# An antibody against a Sphingobium DUF3168 protein

A lone arginine stands out from a loop beside the alanine-rich helices that form this site on a DUF3168 domain-containing protein from Sphingobium. The binder is an antibody Fv. All structures and binding effects here come from computation, and none is an experimental result.

Target sequence: MEADLIARLLADAGLAALIGNRVTPVSRVQGEALPALTLTKVAPGRAYTFSGADGTHGTLMQFDAWALSAAAAKAVATALTAILETPATSGGTIFGMSFLQSERDGHEDVPGVGTVFRVSADFLIWWQPL

Starting antibody: VH: QVQLVQSGAEVKKPGASVKVSCKASGYTFTSYWIHWVRQAPGQGLEYMGWINPNSGRTNYAQKFQGRVTMTRDTSISTVYMEVRRLRSDDTAVYYCATFIDFSDVWGQGTLVTVSS VL: DIVMTQSPSSLSASVGDRVTITCRASQNIYTLLHWYQHEPGKAPKLLIYAADILQGGVTSRFSGSGSGTDFTLTISTLQPEDFATYYCLQFVSQTYTFGGGTKVDIK

Co-folded model of the target and the binder:
Amino acid sequence: MEADLIARLLADAGLAALIGNRVTPVSRVQGEALPALTLTKVAPGRAYTFSGADGTHGTLMQFDAWALSAAAAKAVATALTAILETPATSGGTIFGMSFLQSERDGHEDVPGVGTVFRVSADFLIWWQPL
Amino acid sequence: QVQLVQSGAEVKKPGASVKVSCKASGYTFTSYWIHWVRQAPGQGLEYMGWINPNSGRTNYAQKFQGRVTMTRDTSISTVYMEVRRLRSDDTAVYYCATFIDFSDVWGQGTLVTVSS
Amino acid sequence: DIVMTQSPSSLSASVGDRVTITCRASQNIYTLLHWYQHEPGKAPKLLIYAADILQGGVTSRFSGSGSGTDFTLTISTLQPEDFATYYCLQFVSQTYTFGGGTKVDIK
Repeated sequence: MEADLIARLLADAGLAALIGNRVTPVSRVQGEALPALTLTKVAPGRAYTFSGADGTHGTLMQFDAWALSAAAAKAVATALTAILETPATSGGTIFGMSFLQSERDGHEDVPGVGTVFRVSADFLIWWQPL
Repeated sequence: QVQLVQSGAEVKKPGASVKVSCKASGYTFTSYWIHWVRQAPGQGLEYMGWINPNSGRTNYAQKFQGRVTMTRDTSISTVYMEVRRLRSDDTAVYYCATFIDFSDVWGQGTLVTVSS
Repeated sequence: DIVMTQSPSSLSASVGDRVTITCRASQNIYTLLHWYQHEPGKAPKLLIYAADILQGGVTSRFSGSGSGTDFTLTISTLQPEDFATYYCLQFVSQTYTFGGGTKVDIK
């Protein structure tokens, strides 16, 4: 599922116009260019994935949009939202409409770079194997 | 500096083909997509499609499906756009463009004239 | 395909006027719309990206607003150099779409 989701994001022309190919799992590699998008399974406790009777799964994921301005980080998060709210098939995974669960803004000061802005968005990703 | 430099103006007859080049410099060629846009005299801007230089994948606007082919040569950081079976209404200035991190860079444009 | 309907197709205004140009998308495009200024013989110039973010180096007389299907470009105080044609561009779908353009003539 995760690899197919990353491939889906990398294939989107709208997101590519904002961040190029800078979609990476887990955390941003120090020194990589901005803007960028990172993604992580959200793990409060032990349950990341829910399964329905029809073989459909829900996986809770956090996406972080990183940029050098708050407005730019928001634009990346909006492009992500447009992708995730659209059903699609990528590789061996069928994705349903996935909706924002929570969103929060942040920033941090990075030595040598300055203030880096973040929009963190939690999505429940609906998917099933092809 | 980031630049896109296009090939020179072309004059073609109806039914011929034209191939316009777009050479990129000043950035990592394979990291950003190349888009093609045209403007016929007295008309608005018309989106033609894109190529991903890393994979060679393309997408064409519906109007151009079957007549347009985009290719790239990564060894010389160049994209090509070919229009086949030219008609007089293909007379236009053709632009390549790229979007880099909330910024855009455009080629200088290539006038293609289709006349009998 | 997403159709972008831009209006008006042309307008005339005096220096100092507030000018408003609209685009309507045939479906939800969120805020994923650019505004361009275009003069014949030159490449298009990006003014506003993602509906409301002013491009660096562009005068603050330009502003954008809207989301979903209805979008607006505003020139707060029209200047002689603003004589041009303006285009919206959606970038939600894999195939981008321009609006038909709005030609702004200075009276």

Numbering runs sequentially along each chain. Antibody residues are marked heavy or light, and unmarked residues belong to the target. Each variant is made from the running best and compared with it.

## Heavy CDR1 and the edges of the site

Problem: Heavy Trp33 lies across the target's Ala11, Asp12, Ala13 and Ala16, while light Ile53 touches Ala71. What does heavy W33Y + light I53V do?

Solution: It is predicted to diminish binding greatly, and no reliable complex emerges. Tyrosine may bring an awkward hydroxyl to the alanines, or valine may fall short of Ala71.

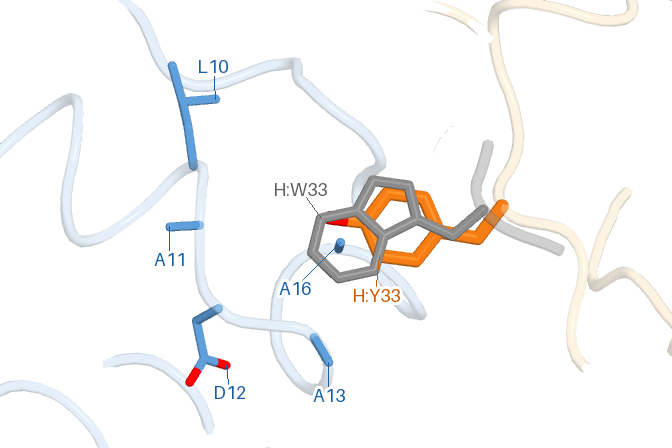
Heavy W33Y is overlaid on the earlier pose near Ala11, Asp12, Ala13 and Ala16, with the old side chain gray, the new one orange and the target's residues blue. The close-ups each come from a single predicted structure, whose polar contacts are dashed; the text goes by what most predictions agree on, which may be fewer bonds.

Problem: Heavy W33V + light I53F shrinks the residue over Ala11 and Ala13 and enlarges the one at Ala71. How does it fare?

Solution: The variant is far inferior by the score, and its placement is uncertain. Valine probably cannot cover the patch as a ring does, though phenylalanine may also crowd Ala71.

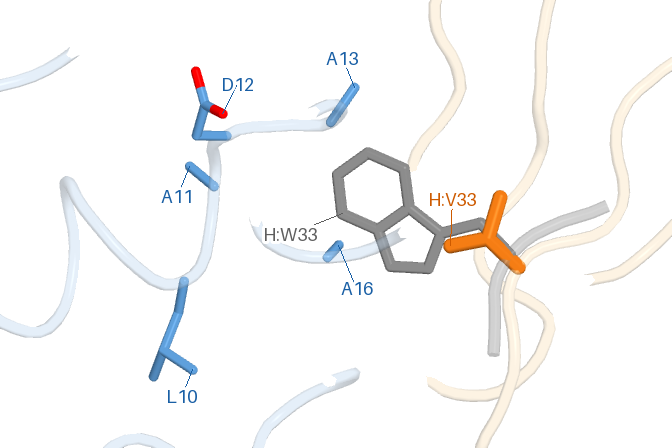
Heavy W33V is overlaid on the earlier pose beside Ala11, Asp12, Ala13 and Ala16.

Problem: Heavy Asp101 forms a salt bridge with Arg22 and rests against Pro35. What follows from heavy W33Y + heavy D101S, which also alters the ring over Ala13?

Solution: Predicted binding is much worse, with no dependable docking. Serine cannot balance the arginine's charge, but the tyrosine may be just as responsible.

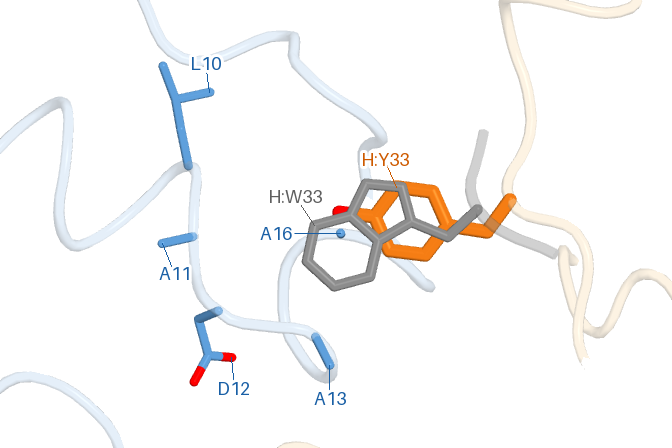
Heavy W33Y appears on the earlier pose with Ala11, Asp12, Ala13 and Ala16.

Problem: Heavy Tyr32 touches Gly20 and hydrogen-bonds to Arg22. Light Tyr30 lies along Thr78, Ala82 and Glu85, hydrogen-bonding to the glutamate. What about heavy Y32D + light Y30S?

Solution: Predicted binding is about unchanged, and the start remains the running best. Heavy Asp32 takes over the Arg22 salt bridge from heavy Asp101, and the heavy Ser31 backbone also bonds to Arg22. Heavy Trp33 trades Ala11 and Asp12 for Gly20 and Asn21, while light Ser30 makes no lasting contact. Gains around the arginine plausibly offset the losses.

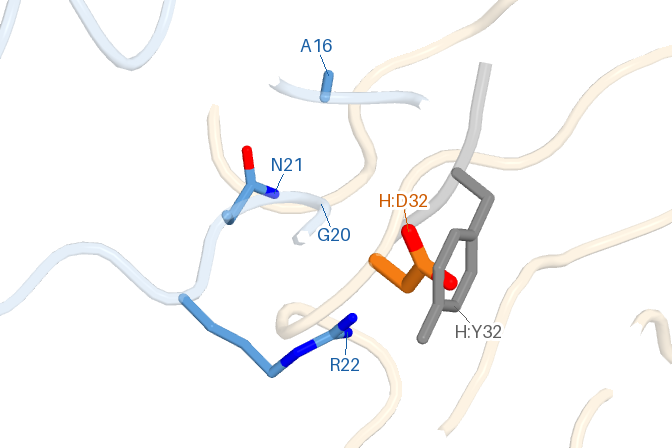
Heavy Y32D is shown with Ala16, Gly20, Asn21 and Arg22.

## The CDR3 loops and their neighbors

Problem: Heavy Phe102 nestles among Leu18, Pro35, Ala72, Ala75 and Val76. Light Gln94 hydrogen-bonds to Asp12 and the Ala13 backbone. What does heavy F102R + light Q94H do?

Solution: A large drop in binding is predicted, and the antibody finds no convincing position. Burying a charge in that nonpolar pocket is the likelier cause, although histidine may also lose the glutamine's bonds.

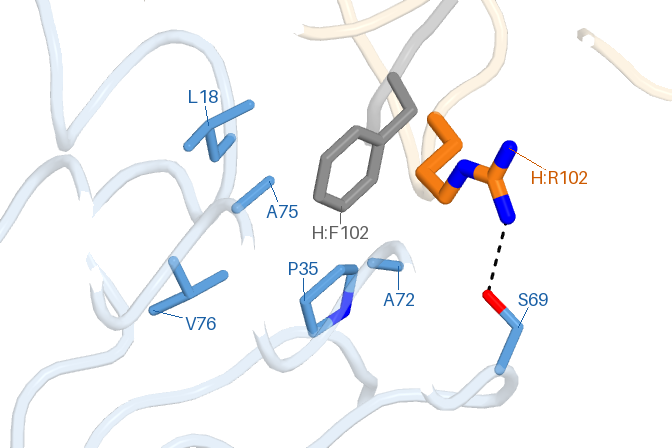
Heavy F102R is shown among Leu18, Pro35, Ala72, Ala75 and Val76.

Problem: Heavy Phe99 covers Ala17, and light Leu32 meets Thr78 and Ala79. How does heavy F99N + light L32I compare?

Solution: It is predicted to bind far worse, leaving the complex unresolved. Asparagine is a poor partner for a methyl group, and isoleucine branches nearer the backbone than leucine, so either could spoil the fit.

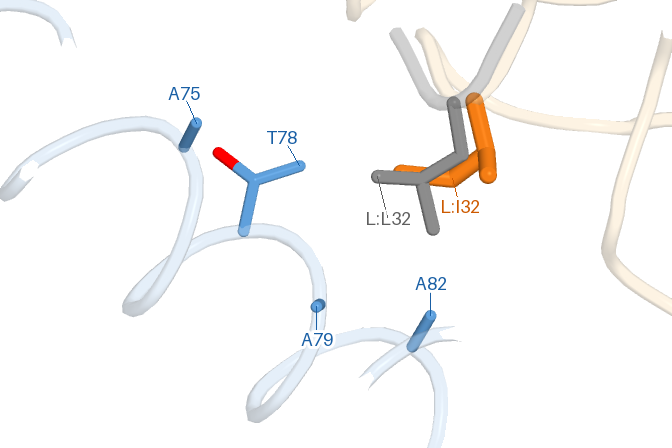
Light L32I is overlaid on the earlier pose near Ala75, Thr78, Ala79 and Ala82.

Problem: Light Val92 only grazes Asp12, next to the patch under heavy Trp33. What happens with heavy W33Y + light V92Y?

Solution: This variant is far inferior by the score and has no trustworthy pose. W33Y has now fared badly with three different partners, which casts suspicion on it without isolating it.

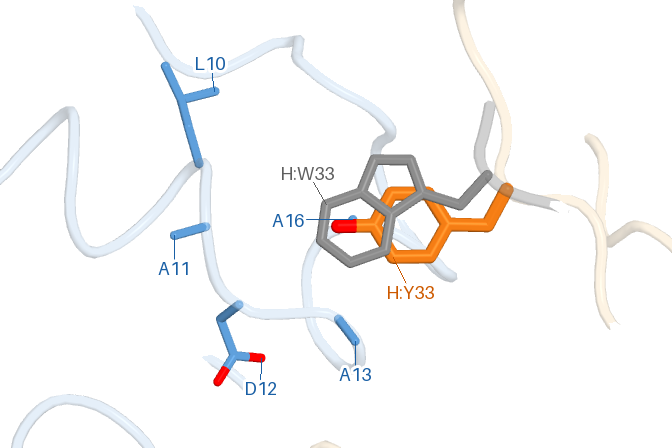
Heavy W33Y is drawn beside Ala11, Asp12, Ala13 and Ala16.

Problem: Heavy D101Y + light F91N replaces the acid paired with Arg22 and the ring lying on Gly14. What is the effect?

Solution: The pair is predicted to diminish binding sharply, and its docking is unclear. Glycine leaves the helix backbone open to a flat ring, so losing that cover may add to the cost of losing the salt bridge.

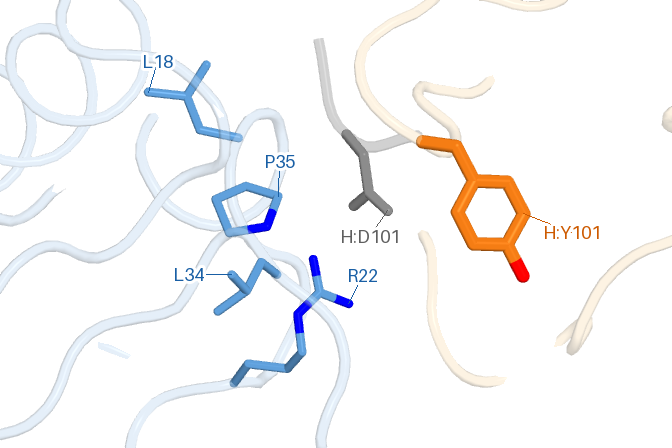
Heavy D101Y is overlaid on the earlier pose near Leu18, Arg22, Leu34 and Pro35.

Problem: Heavy F102V + light Y30M changes the ring in the Leu18 pocket and the ring beside Glu85. How does it fare?

Solution: Much worse binding is predicted, without a settled arrangement. Light position 30 has already accepted serine in one variant, so valine underfilling the pocket is the stronger suspect.

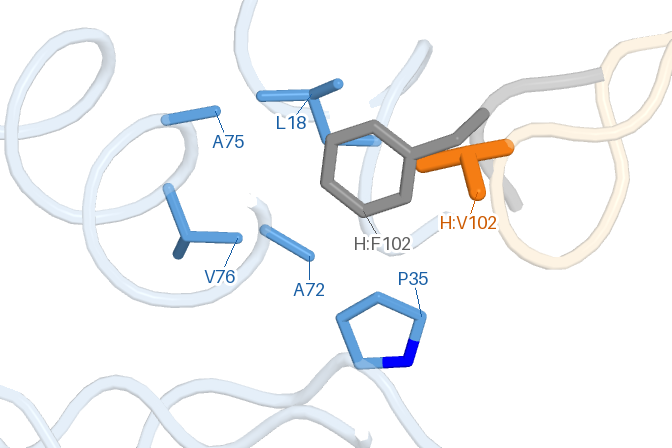
Heavy F102V is shown with Leu18, Pro35, Ala72, Ala75 and Val76.

## Heavy CDR2 and the arginine loop

Problem: Neither heavy Ser55 nor heavy Arg57 keeps a steady contact with the target. What does heavy S55N + heavy R57K do?

Solution: It is predicted to boost binding greatly and becomes the running best, so both mutations carry forward. Neither new residue holds onto the target, and light Gln94 loses its bond to Asp12. The contacts do not explain the gain, though an effect on loop shape is conceivable.

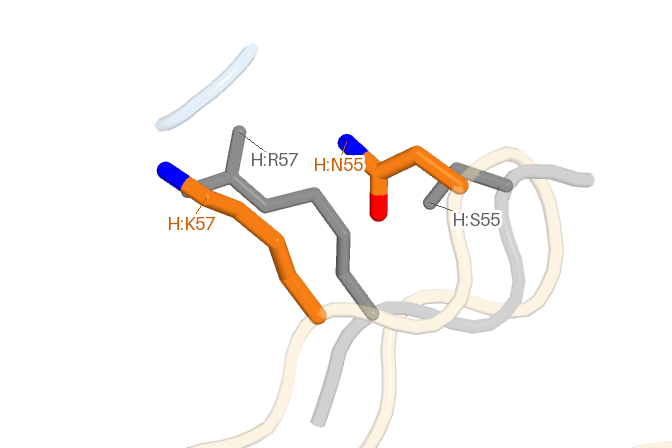
Heavy S55N + heavy R57K is shown, with no target residue near enough to draw.

Problem: Heavy Ser31 brushes Gly20 and Asn21, and heavy Asp101 pairs with Arg22. What about heavy S31T + heavy D101E?

Solution: The score is essentially level, so the running best stands. Threonine makes the same faint contacts, and glutamate keeps both the salt bridge and Pro35. The flexible arginine apparently accommodates either acid.

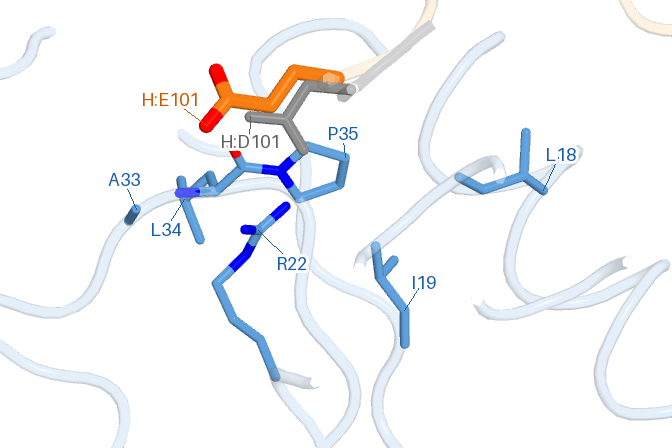
Heavy D101E is drawn near Leu18, Arg22, Leu34 and Pro35.

Problem: Light Tyr96 rests on Ala13 and hydrogen-bonds to its backbone. What follows from heavy D101W + light Y96V, which also replaces Arg22's acidic partner?

Solution: The variant is predicted to bind worse. Heavy Trp101 lies against Ala17 and Leu18 and forms a backbone bond with Ala17, while light Tyr49 reaches Leu18. However, light Val96 makes no stable contact, Arg22 loses its salt bridge and its bond to heavy Tyr32, heavy Phe99 leaves Ala17, and heavy Phe102 leaves Ala72. The new packing seemingly cannot repay those losses.

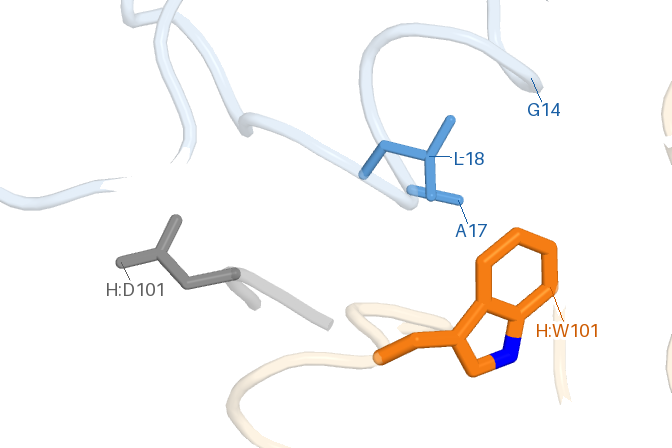
Heavy D101W is shown by Gly14, Ala17 and Leu18, with the old binder laid onto the new pose.

## Side chains along the helices

Problem: Light Y30T + light I53T puts threonines where tyrosine meets Thr78, Ala82 and Glu85 and where isoleucine meets Ala71. What is the effect?

Solution: Predicted binding falls steeply, and no credible complex forms. Given the earlier tolerance of serine at light 30, a polar group against Ala71 may be the trouble, or weakening both contacts together.

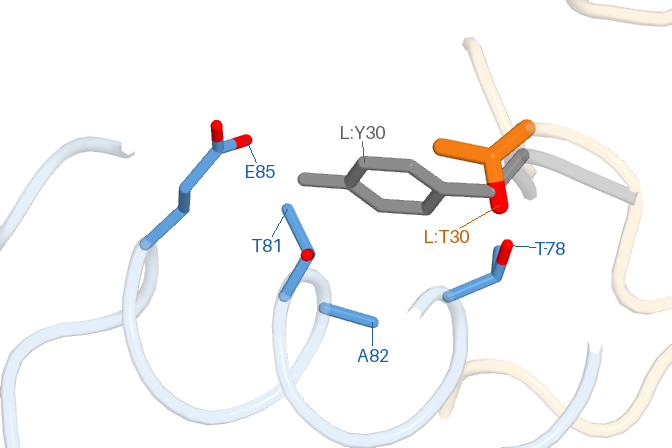
Light Y30T is overlaid on the earlier pose near Thr78, Thr81, Ala82 and Glu85.

Problem: Heavy Ile100 skims Ala17, and light Tyr96 sits on Ala13. How does heavy I100L + light Y96D compare?

Solution: It is far inferior by the score, with an uncertain binding position. Aspartate probably suits the site poorly, since it removes a ring and brings negative charge near Asp12. A contribution from the leucine cannot be excluded.

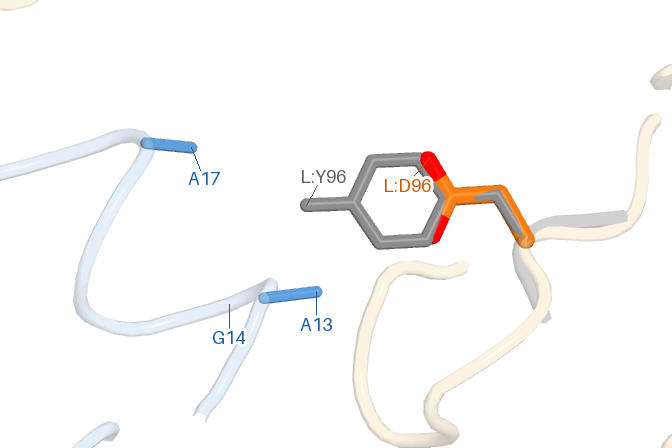
Light Y96D appears on the earlier pose with Ala13, Gly14 and Ala17.

Problem: Heavy F102Y + light I53L adds a hydroxyl to the ring in the Leu18 pocket and reshapes the side chain at Ala71. What happens?

Solution: The variant is predicted to bind much worse and cannot be placed reliably. The pocket may offer the hydroxyl neither room nor a partner, though light 53 could also be sensitive to shape.

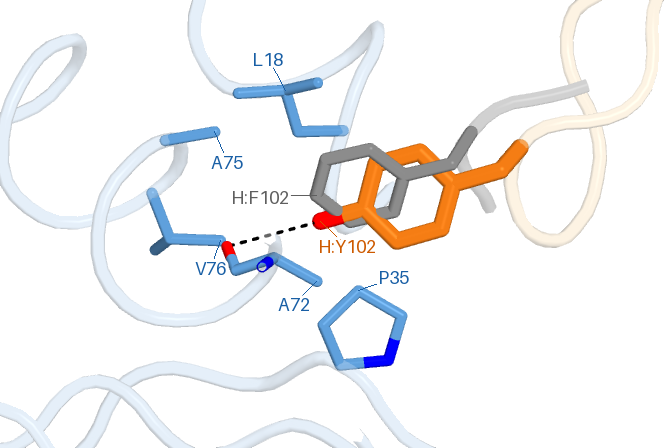
Heavy F102Y is drawn among Leu18, Pro35, Ala72, Ala75 and Val76.

Problem: Heavy Trp33 spans Ala11, Asp12, Ala13 and Ala16, and heavy Trp50 also touches Ala13. What does heavy W33F + heavy W50Y do?

Solution: The pair is superior by the score and joins the running best. Both smaller rings keep their predecessors' contacts, and heavy Asp101 and heavy Phe102 gain backbone hydrogen bonds with Ala17. Light Phe91 leaves Gly14 and Leu18, and light Gln94 loses a bond to the Ala11 backbone. Slimmer rings may let heavy CDR3 settle closer, but neither mutation can be credited alone.

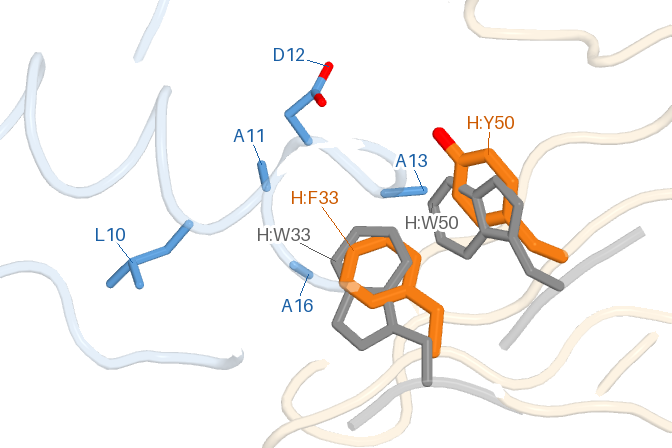
Heavy W33F + heavy W50Y is shown with Ala11, Asp12, Ala13 and Ala16.

Problem: Heavy Phe102 fills the Leu18 pocket and now bonds to Ala17, while light Tyr30 bonds to Glu85. What about heavy F102L + light Y30F?

Solution: A severe loss of binding is predicted, with no well-defined pose. Leucine is nonpolar but may fill the pocket less well than a flat ring. Light Phe30 also lacks the hydroxyl for Glu85.

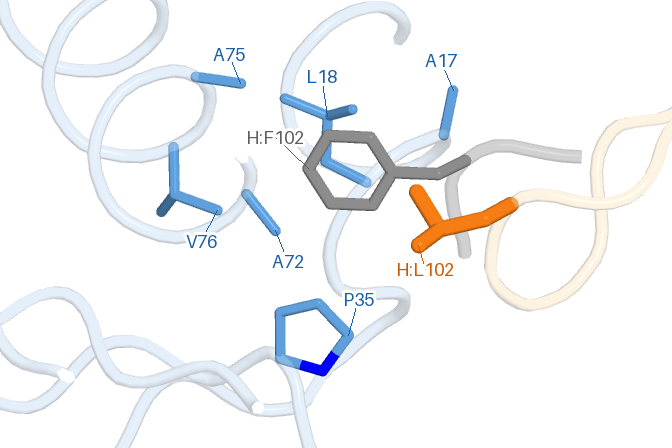
Heavy F102L is shown with Ala17, Leu18, Pro35, Ala72, Ala75 and Val76.

## What this target wants

The overall best carries heavy W33F + W50Y + S55N + R57K. It is predicted to bind far better than the start, through a confidently modeled interface.

Final antibody: VH: QVQLVQSGAEVKKPGASVKVSCKASGYTFTSYFIHWVRQAPGQGLEYMGYINPNNGKTNYAQKFQGRVTMTRDTSISTVYMEVRRLRSDDTAVYYCATFIDFSDVWGQGTLVTVSS VL: DIVMTQSPSSLSASVGDRVTITCRASQNIYTLLHWYQHEPGKAPKLLIYAADILQGGVTSRFSGSGSGTDFTLTISTLQPEDFATYYCLQFVSQTYTFGGGTKVDIK

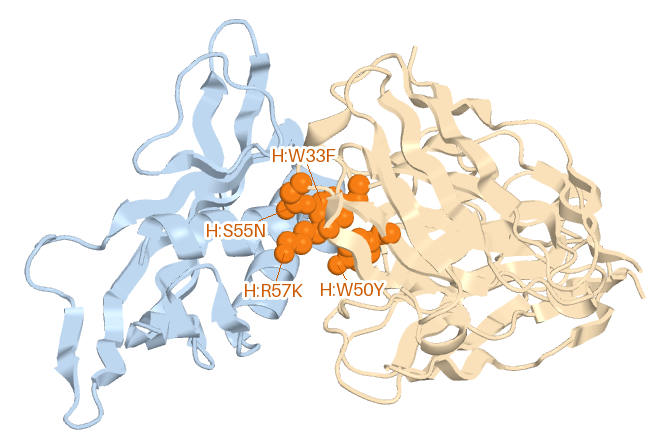
The whole final complex shows the target in pale blue, the binder in pale orange and the side chains that differ from the start as orange spheres.

The predictions favor nonpolar cover for the helices and an acid for the arginine. Heavy Phe102 fills the pocket lined by Leu18, Pro35, Ala72, Ala75 and Val76, and every variant replacing it fares far worse. Arg22 is well served by aspartate or glutamate at heavy 101, supported by heavy Tyr32. Around Ala13, the favored rings are heavy Phe33, heavy Tyr50 and light Tyr96, with heavy Phe99 on Ala17.

Light Leu32 and light Ile53 are best kept against the helix running from Ala71 to Ala79, while light Tyr30 seems less essential. Heavy Asn55 and heavy Lys57 are favored together despite making no steady contact.

The predictions argue against tyrosine or valine at heavy 33, small polar or charged replacements for the rings on Gly14, Ala13 and Ala17, and leaving Arg22 without an acid. Since all mutations come in pairs, each preference for a single position remains an inference.